Biochemist: The target is glucose-1-phosphate adenylyltransferase from Pentapetalae: MMPKYMQDTMMLGADYYETDAEVASLLAEGRVPIGIGENTKIKDCIIDKNARIGKNVVIANSAGIQEADRSLEGFYIRSGVTIILKNSVIQDGFVI

The starting binder is a nanobody: EVQLVESGGGLVQPGGSLRLSCTASGMISRILLMGWYRQAPGNQRELAATIRLFGGLYYADSVKGRFTISRDKNTVYLQMNSLKPEDTAVYYCHLFGFNRGGDLQDYWGQGTQVTVSS

Modelled complex:
Amino acid sequence: MMPKYMQDTMMLGADYYETDAEVASLLAEGRVPIGIGENTKIKDCIIDKNARIGKNVVIANSAGIQEADRSLEGFYIRSGVTIILKNSVIQDGFVI
Amino acid sequence: EVQLVESGGGLVQPGGSLRLSCTASGMISRILLMGWYRQAPGNQRELAATIRLFGGLYYADSVKGRFTISRDKNTVYLQMNSLKPEDTAVYYCHLFGFNRGGDLQDYWGQGTQVTVSS
């Protein structure tokens, strides 16, 4: 079990739960389940509903970007806060 | 809808101080952050300071140590000390949060002029 770390972050949750079997099936297919994967580190973030955040993801905005529209990648930045869009997928290993 | 009412701008000598305030009114579900942007003649609008939901603060390098942002419920303040002519700009109040429909939205004030001049 690999821990996840969140700082100054709000999660809006999910509209439904995925069972352990469903999660296992998603992972076997190389897909990302609802929630936040192992060893993911998140800072200064708003995570909208049903977001699928993979493992080994870093959401830290280390570059200090204040405004960005990255909606095609599932997020945008407002006043330095990263917003992970509703129903979006952030693949394993992605760095923000 | 949400309205932002700003006050506190004006004319001040270099080295002086001003305190801006901005009060949000209307149907505000949840405020995620409030802040101040500024736009000087000939420049793009820039973020000066932000206060976030969990108390996190951001200041532009140009104002660090001189400006202090604070918030009391729906009112955000910007204390501006040791003012320089370079701080001359229109200052805009900014709010980012959930509207009544549950969508994230930006709201802007009309702007207040700050002029630092002898």

Where do they meet?

Structural biologist: The binder's CDR loops and framework cover target strands and loops that mix hydrophobic M10, I46, V81 and I83 with charged D44, E67 and R78. Numbering runs sequentially along each chain. All structures and binding changes here are computed, not measured.

Biochemist: Binder R52, in CDR2, forms a salt bridge with target D44, hydrogen-bonds to the S79 backbone and touches V81. Which way does R52Y move binding?

Structural biologist: Downward: predicted binding deteriorates. No reliable pose emerges, but tyrosine probably cannot replace the charge pairing.

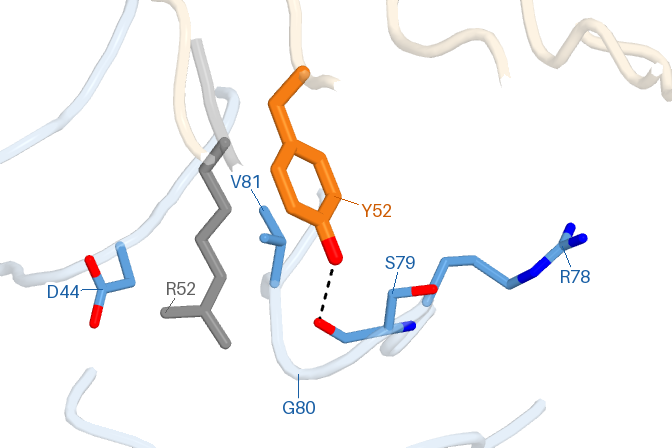
R52Y beside target D44, S79 and V81, with the old side chain gray, the new one orange and target residues blue. Dashes in these pictures mark polar contacts in a single prediction; the discussion ignores those that don't recur across predictions.

Biochemist: Binder F54 rests against target D8, T9 and M10. Does F54N gain or lose affinity?

Structural biologist: It loses predicted affinity. Its placement is uncertain; small, polar asparagine likely covers this patch poorly.

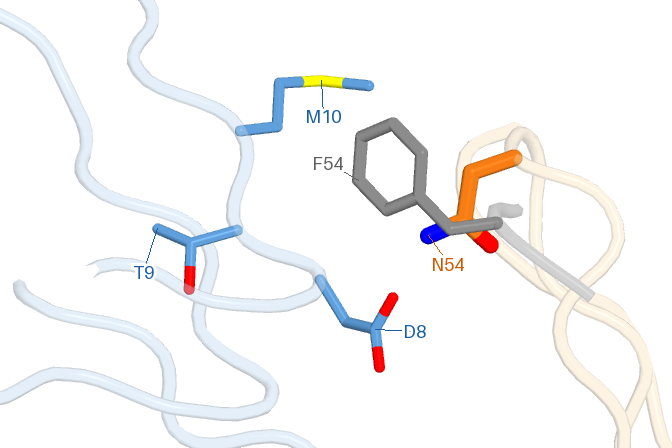
F54N beside target D8, T9 and M10.

Biochemist: Binder L53 also touches target M10. Should I worry about L53A?

Structural biologist: No, predicted binding stays about the same. Alanine makes no lasting contact, but new framework interactions, including binder R45 pairing with target E67, may compensate.

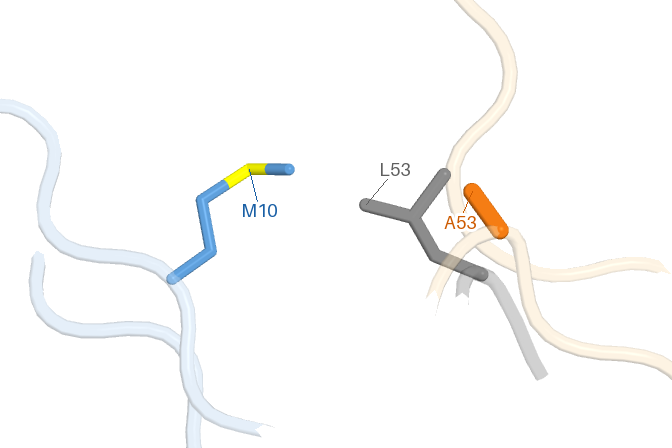
L53A beside target M10.

Biochemist: Binder L104, in CDR3, only grazes target Y76 and I83. Which direction does L104Y take binding?

Structural biologist: Upward in the model, making this the best design so far. Tyrosine lies against target Y76 and L85 and hydrogen-bonds to D48 and the K86 backbone, so a ring with a polar tip seems to suit this mixed surface. The pose shifts, and binder R30 leaves target M10 for D48.

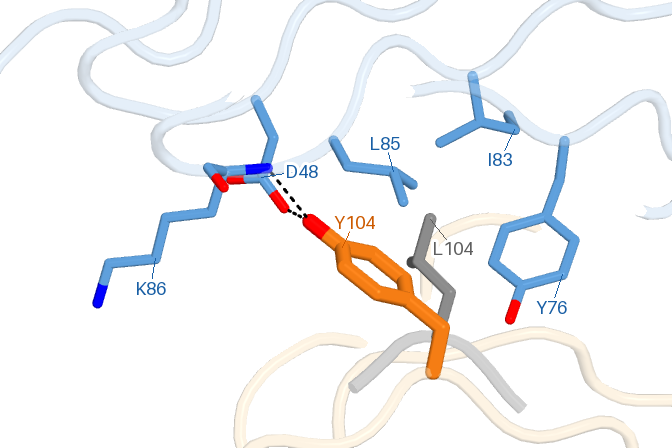
L104Y beside target D48, Y76, L85 and K86, with the old binder laid onto the new pose.

Biochemist: With L104Y carried forward, does T50H gain or lose affinity? Binder T50 sits against target S79.

Structural biologist: It loses a great deal of predicted affinity. There is no dependable pose; histidine may be too bulky here.

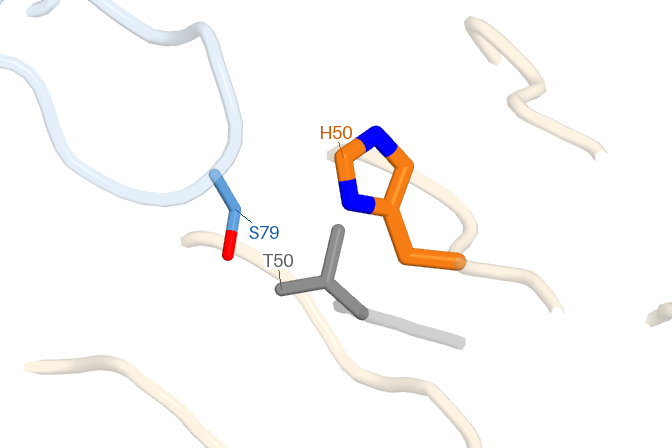
T50H beside target S79.

Biochemist: Binder F96, in CDR3, contacts target Y76, R78 and I83. Is F96Q a concern?

Structural biologist: Yes, binding is predicted to worsen sharply. The arrangement is unresolved, but a flexible amide probably replaces the ring's broad packing poorly.

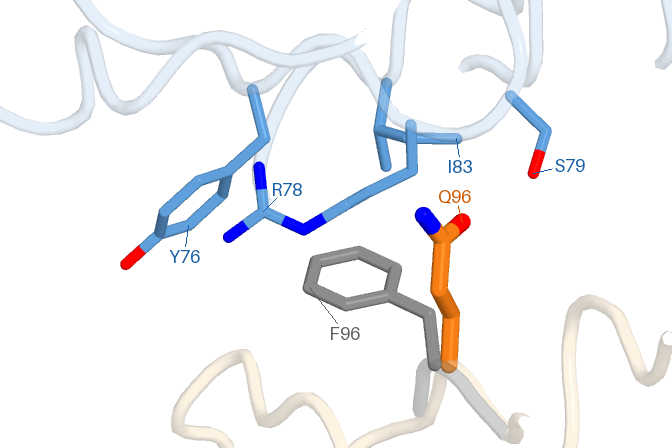
F96Q overlaid on the earlier pose, beside target Y76, R78 and I83.

Biochemist: Binder R30, in CDR1, pairs with target D48, close to positively charged K49. Which way does R30N go?

Structural biologist: Steeply downward in predicted binding, with no trustworthy pose. Losing arginine's reach and charge may outweigh any relief from repulsion.

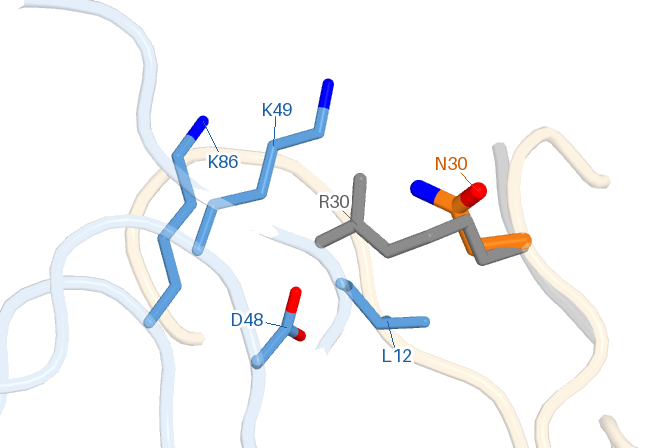
R30N overlaid on the earlier pose, beside target D48 and K49.

Biochemist: R30W/L32M replaces that arginine along with binder L32, which touches target I46. Is affinity gained or lost?

Structural biologist: A large loss is predicted, and the binder cannot be placed reliably. The missing charge may matter again, but neither edit can be blamed separately.

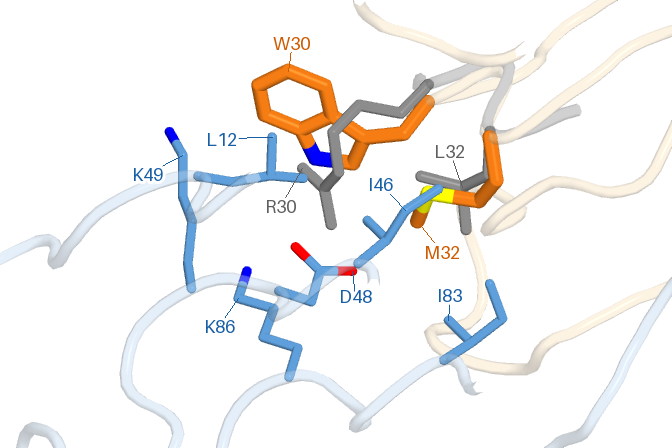
R30W/L32M overlaid on the earlier pose, beside target I46, D48 and K49.

Biochemist: Binder Y104 spans target D48, Y76, L85 and K86. Should Y104T worry me?

Structural biologist: Yes, expected binding is far weaker. Its contacts are uncertain; threonine keeps a hydroxyl but is probably too short to reach the same partners.

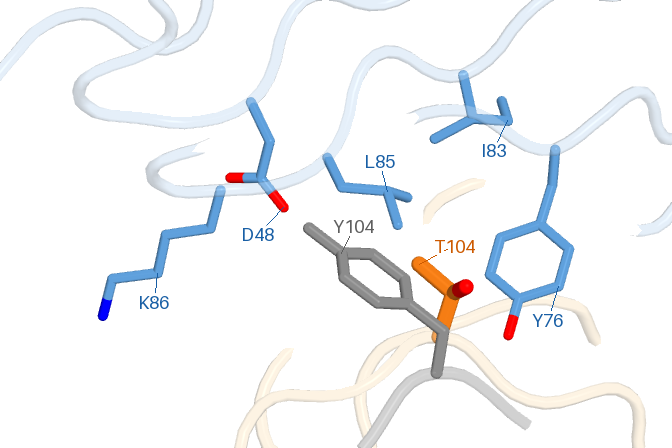
Y104T overlaid on the earlier pose, beside target D48, Y76, L85 and K86.

Biochemist: Binder F54 now rests on target M10. Which way does F54I move binding?

Structural biologist: Downward, by prediction. Isoleucine still touches M10, but binder R30 loses its salt bridge and Y104 its hydrogen bond to target K86. The ring's shape may help seat the wider interface.

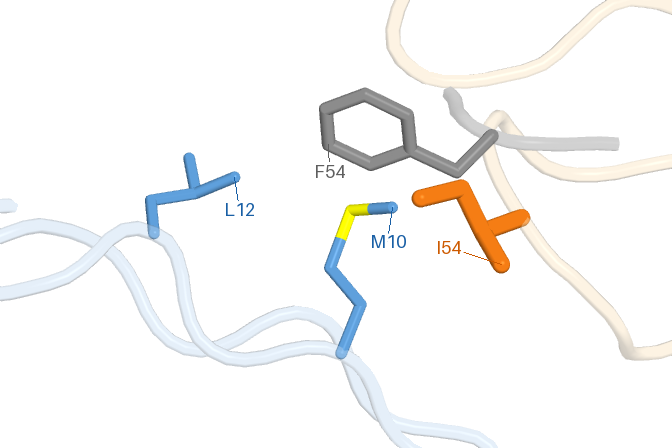
F54I beside target M10 and L12.

Biochemist: Does F96L, replacing the binder ring against target Y76, R78 and I83, gain or lose affinity?

Structural biologist: It loses heavily in the model, without a convincing pose. Hydrophobicity alone seems insufficient; a flat aromatic face may fit better against tyrosine and arginine.

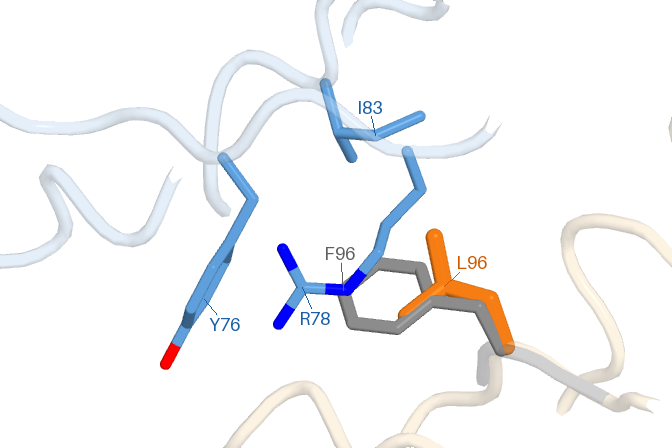
F96L overlaid on the earlier pose, beside target Y76, R78 and I83.

Biochemist: Binder Y104 hydrogen-bonds to target D48 and the K86 backbone. Is Y104W cause for concern?

Structural biologist: Yes, predicted binding is much worse. No clear pose emerges. Tryptophan is aromatic but larger and lacks the hydroxyl, suggesting that tyrosine's particular shape and bonding matter.

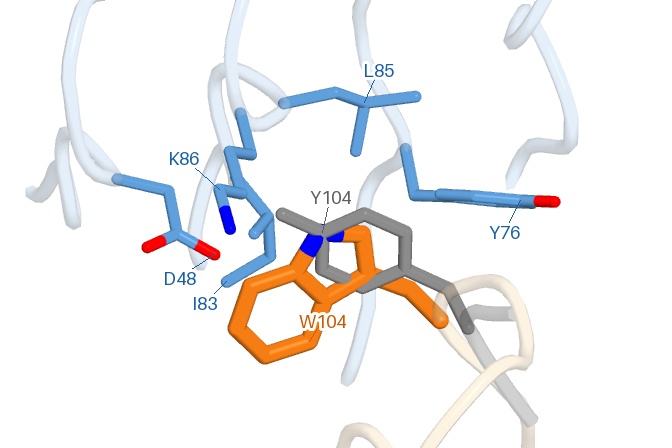
Y104W overlaid on the earlier pose, beside target D48, Y76, L85 and K86.

Biochemist: Returning to binder T50, against target S79, which direction does T50V take binding?

Structural biologist: Downward: modelled binding weakens. Similarly sized valine still touches S79, so the contacts do not explain it. Threonine's polarity may suit this spot better.

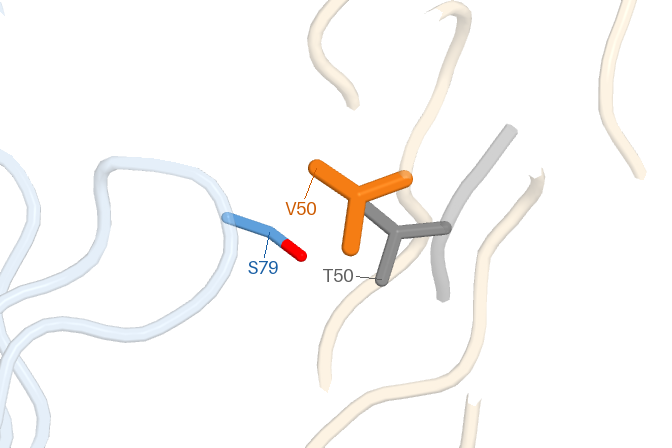
T50V beside target S79.

Biochemist: T50V/F96I alters the binder residues facing target S79 and the Y76, R78 and I83 patch. Gain or loss?

Structural biologist: A large predicted loss, with no reliable placement. T50V alone costs less, so removing the ring probably adds to the damage.

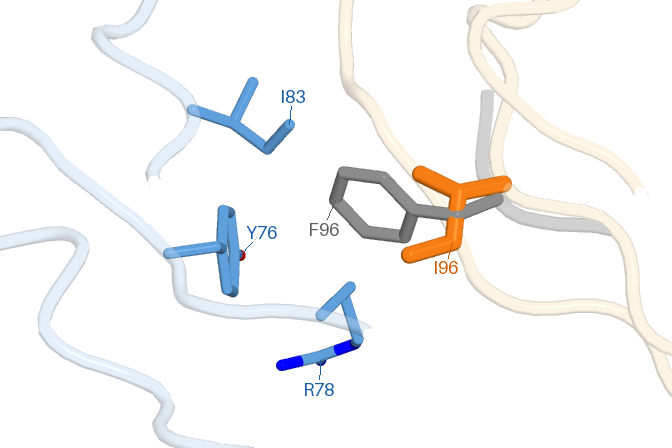
F96I overlaid on the earlier pose, beside target Y76, R78 and I83.

Biochemist: Binder G56, in CDR2, has no stable target contact. Should I worry about G56K?

Structural biologist: No, it is predicted to enhance binding, and L104Y/G56K becomes the best design so far. Lysine forms salt bridges with target D8 and D44, a charge match that likely explains the gain. The pose shifts: binder R52 regains its hydrogen bond to the target S79 backbone, while binder R30 loses its pairing with target D48.

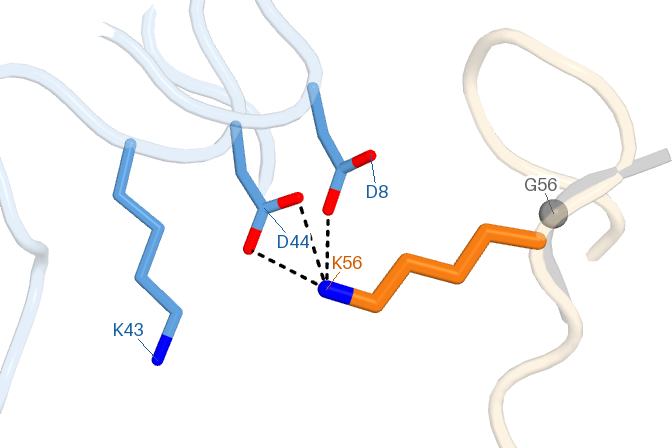
G56K beside target D8, K43 and D44, with the old binder laid onto the new pose.

Biochemist: In that design, binder D106 lies against target R78 and forms a salt bridge with it. Which way does D106E go?

Structural biologist: Sharply downward in computed binding. The salt bridge survives, but binder F96 loses contact with target R78, and binder F54 with target M10. The extra methylene may disturb the surrounding fit.

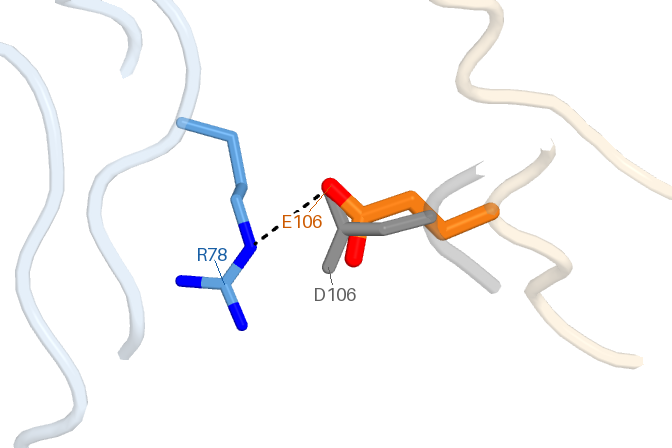
D106E beside target R78.

Biochemist: Binder S29 makes no lasting contact, while binder L53 touches target M10 and I46. Does S29L/L53P gain or lose affinity?

Structural biologist: It gains predicted affinity, and both edits are kept. L29 still has no steady partner, and P53 retains leucine's contacts. Binder R52 gains a salt bridge with target D44, and binder Y104 a hydrogen bond to the target K86 backbone. Proline may stiffen CDR2 favorably, but neither edit can be credited alone.

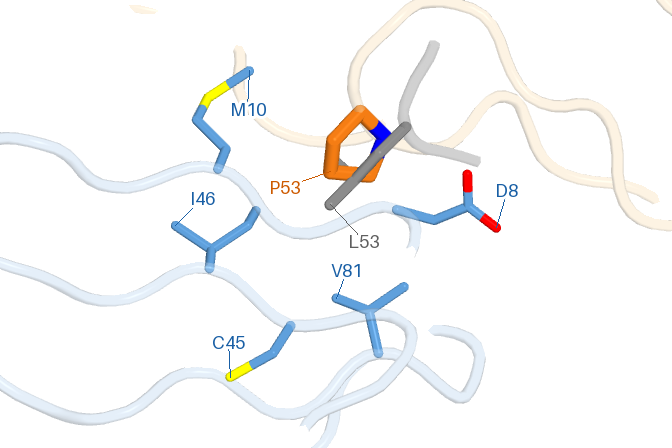
L53P beside target M10 and I46.

Biochemist: Which design is best overall?

Structural biologist: S29L/L53P/G56K/L104Y, which has a confidently modelled interface and is predicted to bind far better than the start: EVQLVESGGGLVQPGGSLRLSCTASGMILRILLMGWYRQAPGNQRELAATIRPFGKLYYADSVKGRFTISRDKNTVYLQMNSLKPEDTAVYYCHLFGFNRGGDYQDYWGQGTQVTVSS

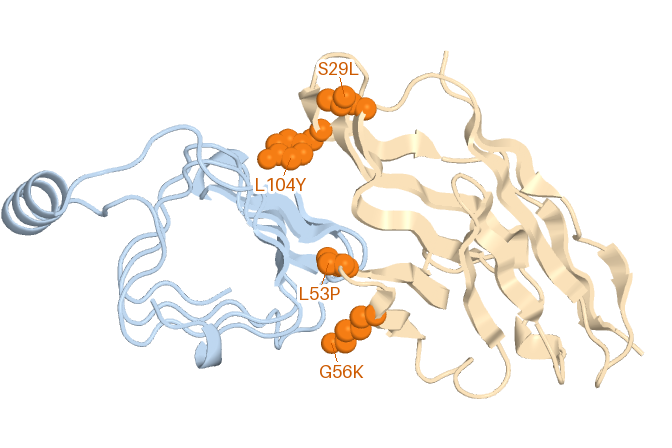
The final complex, with the target pale blue, the binder pale orange and side chains that differ from the start as orange spheres.

Biochemist: What does this target want from a binder?

Structural biologist: The predictions favor positive side chains at binder positions 52 and 56, facing the acidic patch of target D8 and D44. In CDR3, they favor phenylalanine at 96 against target Y76, R78 and I83, tyrosine at 104 for both packing and hydrogen bonds, and short aspartate at 106 against target R78. Binder F54 over target M10 and small, polar T50 beside target S79 complete the fit, while binder position 53 is more tolerant.

They argue against bulk or lost polarity at binder position 50, removing the rings at 54 and 96, resizing Y104 or lengthening D106. Keeping binder R30 also looks prudent, although its salt bridge is absent from the final design. Even edits that preserve charge, hydrophobicity or aromatic character can cost predicted affinity when the shape changes.